The target is calpastatin from Sphingomonadales, possibly a single domain of it.

Target sequence: MARLERFLDAQRRIYPQALAELRAGDKRSHWMWFIFPQIAGLGRSETARFYAIADLAEAREYLAHPVLGPRLEECTGAMLEWAGKRSAPAILGEVDALKFRSSMTLFEAAGGSERFARGIEAFCGNHRDARTLERIGGTPDASALES

Starting binder sequence: DEMERLFERAVARLRREGRDLAQLDMLPPPSFYRYLLEKFREYYAQGLARGGDEDAAFEAAVRALQ

All structures here are modelled, and every effect on binding is a prediction rather than a measurement.

## Mutant 1: Q23M, S31T

Binder Q23, in helix 2, touches target H30 and makes a backbone hydrogen bond to it. Binder S31, in helix 3, hydrogen-bonds to target D9. With Q23M and S31T, the binder is expected to bind about as tightly, so the starting design remains the current lead. T31 preserves the D9 bonds. M23 trades its hydrogen bond for contact with target F34 and T47, perhaps an even exchange.

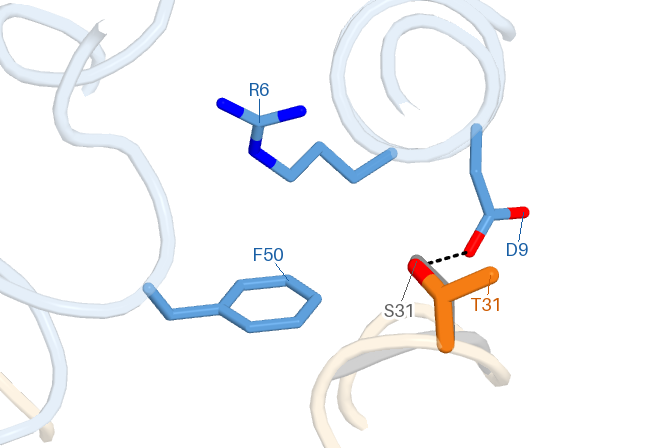
S31T beside target R6, D9 and F50, with the old side chain gray, the new one orange and target residues blue. In every panel, a dashed line is a polar contact in that particular model; the text counts only contacts that most of the models share.

## Mutant 2: P29F, K39R

Binder loop residue P29 lies against target D9 and A10, and K39, in helix 3, against target E46. From what the model says, P29F with K39R likely enhances binding, and this becomes the current lead. F29 reaches target A10, I14 and F34, a nonpolar patch suited to an aromatic ring. R39 forms a salt bridge with E46, despite the like charge of target R49 nearby. Either could explain the gain. The binder also shifts: A22 meets target H30, Q23 bonds to the backbone of target E46 and T47, and D20 leaves the interface.

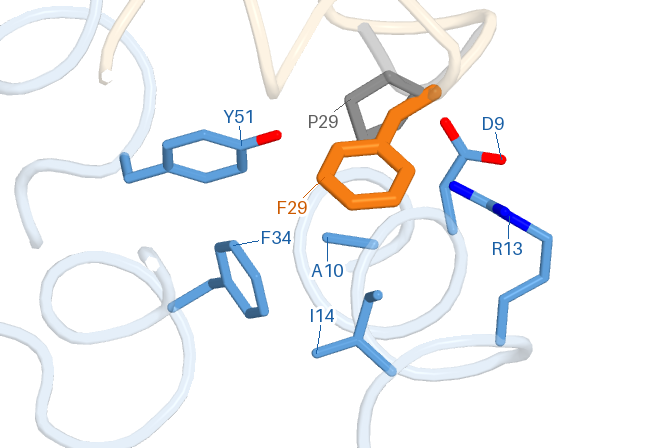
P29F with target A10, I14, F34 and their neighbors.

## Mutant 3: A22S, R39Q

Binder A22 rests on target H30, while R39 pairs with target E46. In the prediction, A22S and R39Q render the binder less sticky toward the target, and both are dropped. S22 and Q39 keep these neighbors, but neutral glutamine cannot form the salt bridge. That loss is a plausible cause, though serine may contribute.

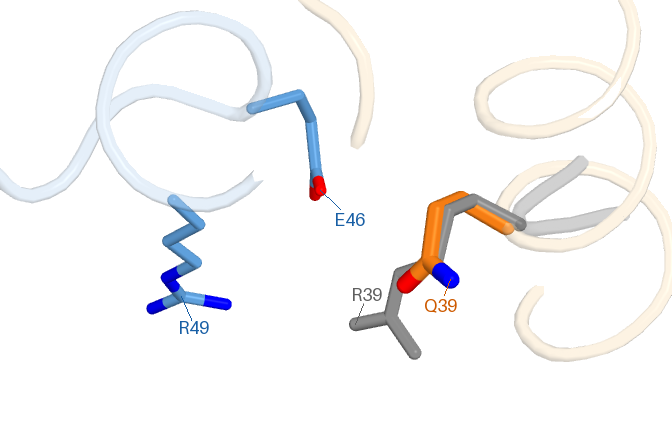
R39Q with target E46 and R49.

## Mutant 4: Q23R, F29K, L36G

Binder Q23 hydrogen-bonds to target E46 and T47, F29 covers the nonpolar patch, and L36, in helix 3, contacts E46. With Q23R, F29K and L36G, the binder is expected to bind far less tightly, and the current lead stands. No reliable placement emerges. Lysine's charge probably suits the patch poorly, and glycine may loosen the helix, but the effects cannot be separated.

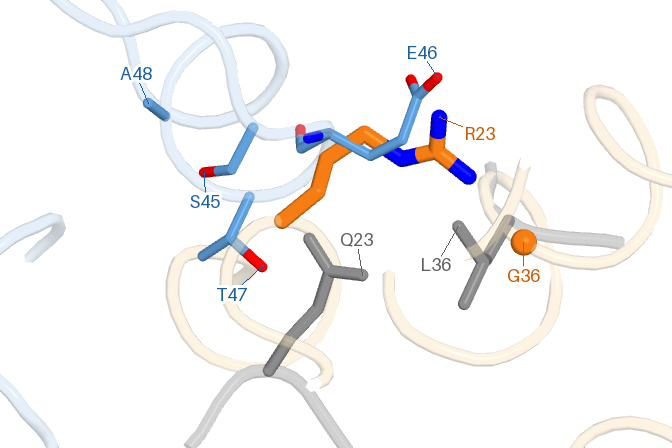
Q23R and L36G near target S45 to A48, with the mutant laid onto the earlier design's pose.

## Mutant 5: P28R, Y35Q

Binder loop residue P28 grazes target R13. Y35, in helix 3, hydrogen-bonds to target E46 and leans on target F50. The model suggests that P28R with Y35Q greatly diminishes binding, so neither is kept. The binder's position becomes uncertain. Glutamine lacks the ring that met F50, and R28 may repel R13.

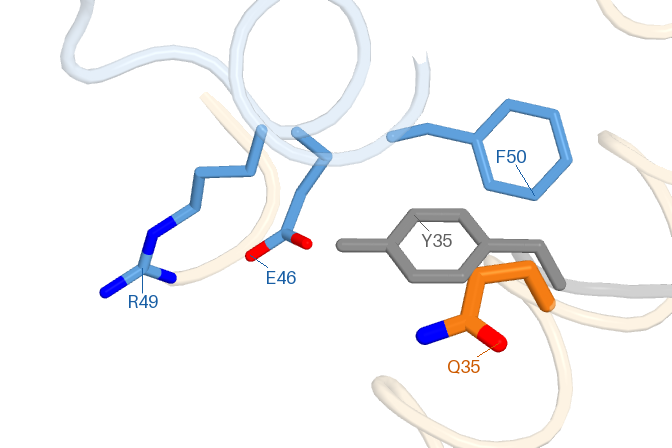
Y35Q with target E46, R49 and F50.

## Mutant 6: D25G, M26H

In binder helix 2, D25 hydrogen-bonds to target H30, and M26 nestles against target H30, W33 and F34. D25G and M26H are predicted to make the binder much less sticky, and are discarded. Neither new residue holds a lasting contact, and binder S31 loses target F50. This stretch of helix 2 appears to lose its grip.

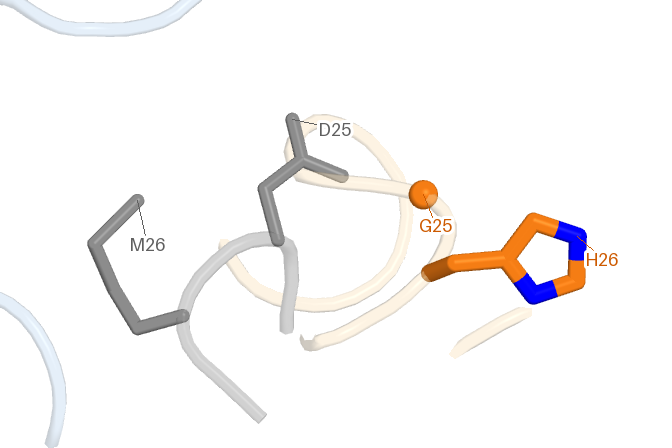
M26H and D25G, with the old binder laid onto the new pose and no target residue close enough to draw.

## Mutant 7: Q23E, S31T, F32Y

Binder Q23 bonds to target E46 and T47, and S31 to target D9. F32, in helix 3, sits against target T47 and F50. With Q23E, S31T and F32Y, tighter binding is expected, making this the current lead. E23 hydrogen-bonds to target S45, T31 adds contact with target R6, and Y32 retains the ring contacts while its hydroxyl bonds to T47. The gain may be shared, although S31T brought no evident benefit alongside Q23M.

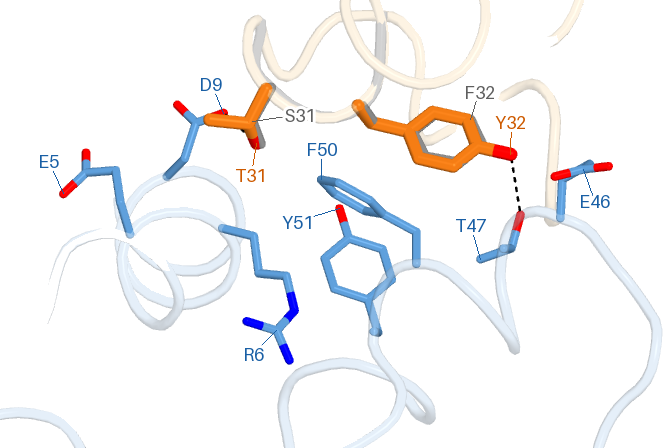
S31T and F32Y with target R6, D9, T47, F50 and their neighbors.

## Mutant 8: M26N, V62T, L65I

Binder M26 touches target H30 and F34, whereas V62 and L65, in helix 4, make no regular target contact. According to the model, M26N, V62T and L65I likely diminish binding sharply, and the current lead is retained. N26 exchanges methionine's partners for target Y51. T62 and I65 stay off the target, so any harm from them is probably indirect, through the binder's fold.

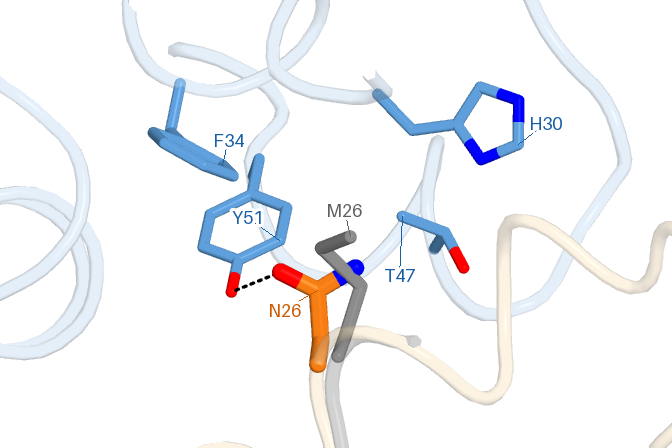
M26N with target H30, F34, T47 and Y51.

## Mutant 9: D1S, M26N

Binder D1 lies outside the interface, and M26 contacts target H30 and F34. As modelled, D1S and M26N leave the binder less sticky, and this mutant is set aside. N26 now hydrogen-bonds to target Y51, which in this setting may not repay the lost packing. The decline is milder than in mutant 8, hinting that the helix 4 changes carried a cost there.

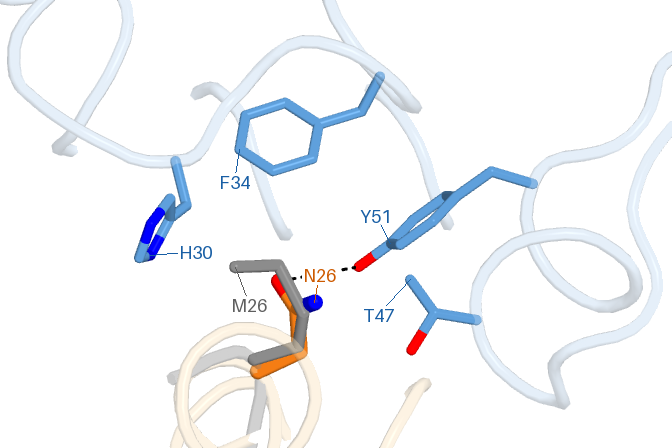
M26N among target H30, F34, T47 and Y51.

## Mutant 10: M26S, R39Y, L65F

Binder M26 meets target H30 and F34, R39 pairs with target E46, and L65 has no stable partner on the target. With M26S, R39Y and L65F, much weaker binding is expected, and none is adopted. The model cannot settle on a complex. Shortening residue 26 and removing the charge at 39 plausibly weaken separate parts of the interface together.

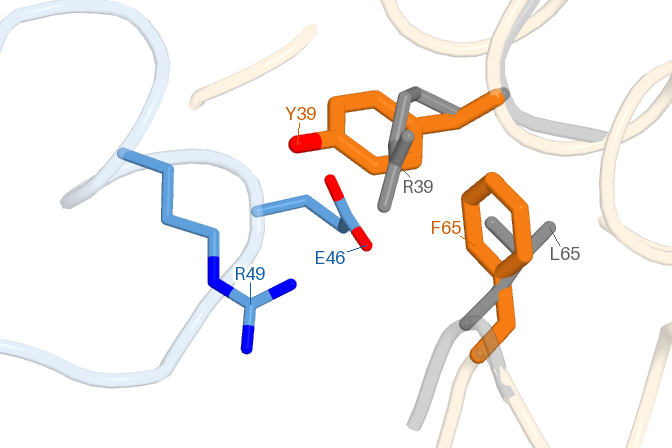
R39Y and L65F near target E46 and R49, with the mutant laid onto the earlier design's pose.

## Mutant 11: M26I, F29Y, T31H, R39Y

Binder M26 and F29 both touch target F34, T31 bonds to target D9, and R39 pairs with target E46. From the model, M26I, F29Y, T31H and R39Y likely reduce binding greatly, so the current lead holds. Again no dependable arrangement appears. Histidine may be too bulky beside D9, and tyrosine cannot make the salt bridge, but no single cause is isolated.

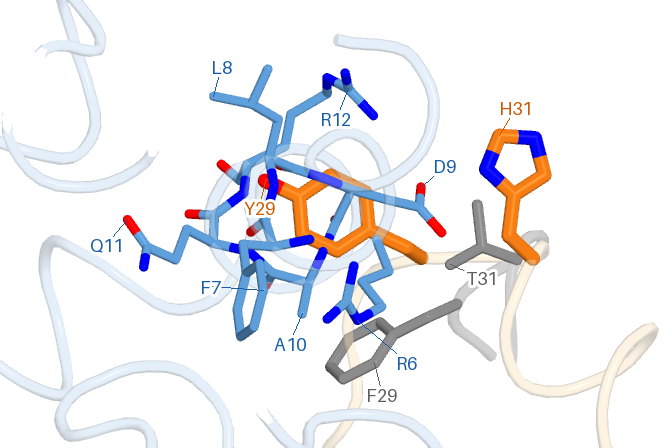
T31H and F29Y near target R6 to R12, with the mutant laid onto the earlier design's pose.

## Mutant 12: D1S, D20N, L21E, M26N

Binder D1, loop residue D20 and helix 2 residue L21 have no persistent target contacts, while M26 touches target H30 and F34. In the prediction, D1S, D20N, L21E and M26N render the binder stickier, and this becomes the current lead. N26 hydrogen-bonds to target Y51, and binder T31 loses target F50. Only D20N and L21E distinguish this design from mutant 9, so that pair makes the difference. Neither engages the target, and the contacts do not explain the gain.

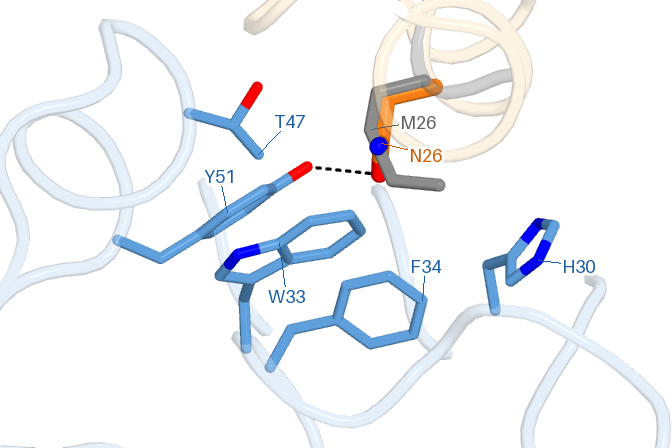
M26N with target H30, W33, F34, T47 and Y51.

## Mutant 13: A22L, N26Y, L36Q, R39Y

Binder A22 touches target H30, N26 bonds to target Y51, and L36 and R39 meet target E46. With A22L, N26Y, L36Q and R39Y, the binder is expected to bind far more weakly, and all are dropped. Y26 spreads across target H30, W33, F34, T47 and Y51, but L22 loses H30. E46 loses its salt bridge, most contact with residue 36, and its hydrogen bond from binder Y43. These losses seemingly outweigh the added packing.

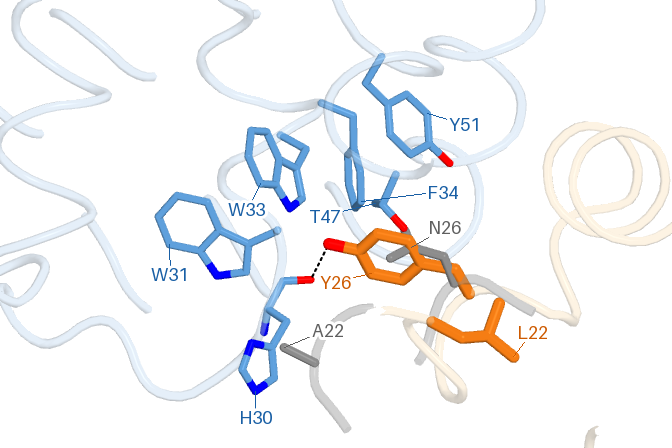
N26Y and A22L with target H30, W33, F34, Y51 and their neighbors.

## Mutant 14: T31S, Y32F, R39K

Binder T31 contacts target R6 and D9, Y32 bonds to target T47, and R39 pairs with target E46. The model indicates that restoring the starting residues through T31S, Y32F and R39K likely diminishes binding, so the current lead stays. The R6 contact, T47 bond and salt bridge disappear, as does the bond from binder N26 to target Y51. Positive charge alone at 39 appears insufficient for the bridge.

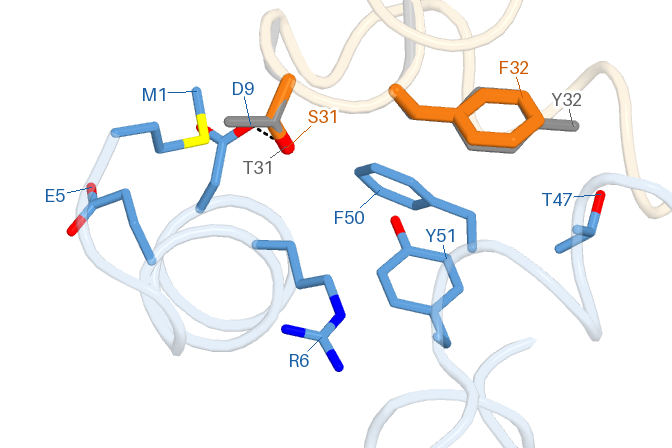
T31S and Y32F with target R6, D9, T47, F50 and their neighbors.

## Mutant 15: L48V, E54R, L65I

Binder L48, in helix 3, and E54, in helix 4, lie away from the interface, and L65 only brushes target E46. L48V, E54R and L65I are predicted to leave the binder about as sticky, and are not carried forward. Their contacts are unchanged, suggesting tolerant positions. This makes V62T the likelier of the helix 4 liabilities in mutant 8.

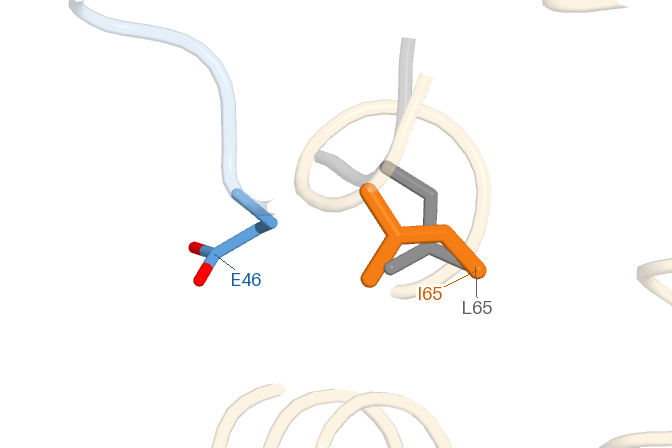
L65I beside target E46.

## Mutant 16: A22S, F29Y

Binder A22 rests on target H30, and F29 on target A10, I14 and F34. With A22S and F29Y, the binder is expected to bind much less tightly, and both are rejected. S22 only skims H30, Y29 loses I14, and binder N26 no longer bonds to target Y51. Either added hydroxyl may disturb a site better served by a nonpolar side chain.

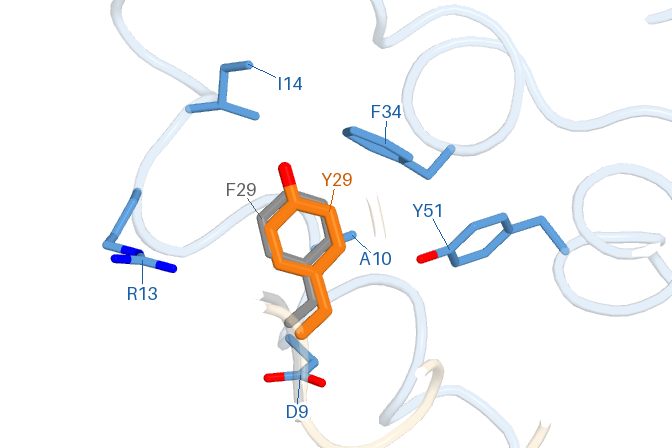
F29Y with target A10, I14, F34 and their neighbors.

## What the target wants

The best design overall is mutant 12, which includes the changes of mutants 2 and 7. It is predicted to bind far better than the starting design, with a confidently modelled interface.

Final binder sequence: SEMERLFERAVARLRREGRNEAELDNLPFPTYYRYLLERFREYYAQGLARGGDEDAAFEAAVRALQ

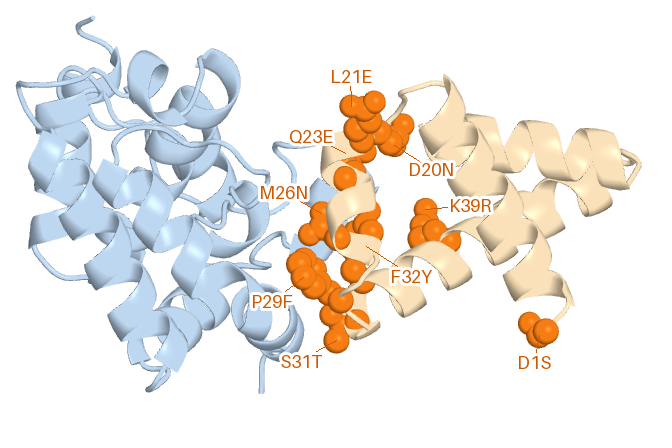
The final complex, with the target pale blue, the binder pale orange and side chains that differ from the start as orange spheres.

The predictions favor phenylalanine at binder position 29, against target A10, I14 and F34. Along helix 3, they favor a small hydroxyl-bearing residue at 31 for target D9, and tyrosines at 32 and 35 that touch target F50 while bonding to target T47 and E46, respectively. Binder L36, R39 and Y43 also surround E46, with arginine supplying the salt bridge.

In helix 2, the favored arrangement places A22 and D25 against target H30, and E23 at target S45. N26, bonded to target Y51, is favored only alongside N20 and E21.

The predictions argue against polar replacements for A22 or F29, losing R39 or the ring of Y35, and glycine in the contacting helices. Since every mutant combines changes, these preferences remain inferences about individual positions.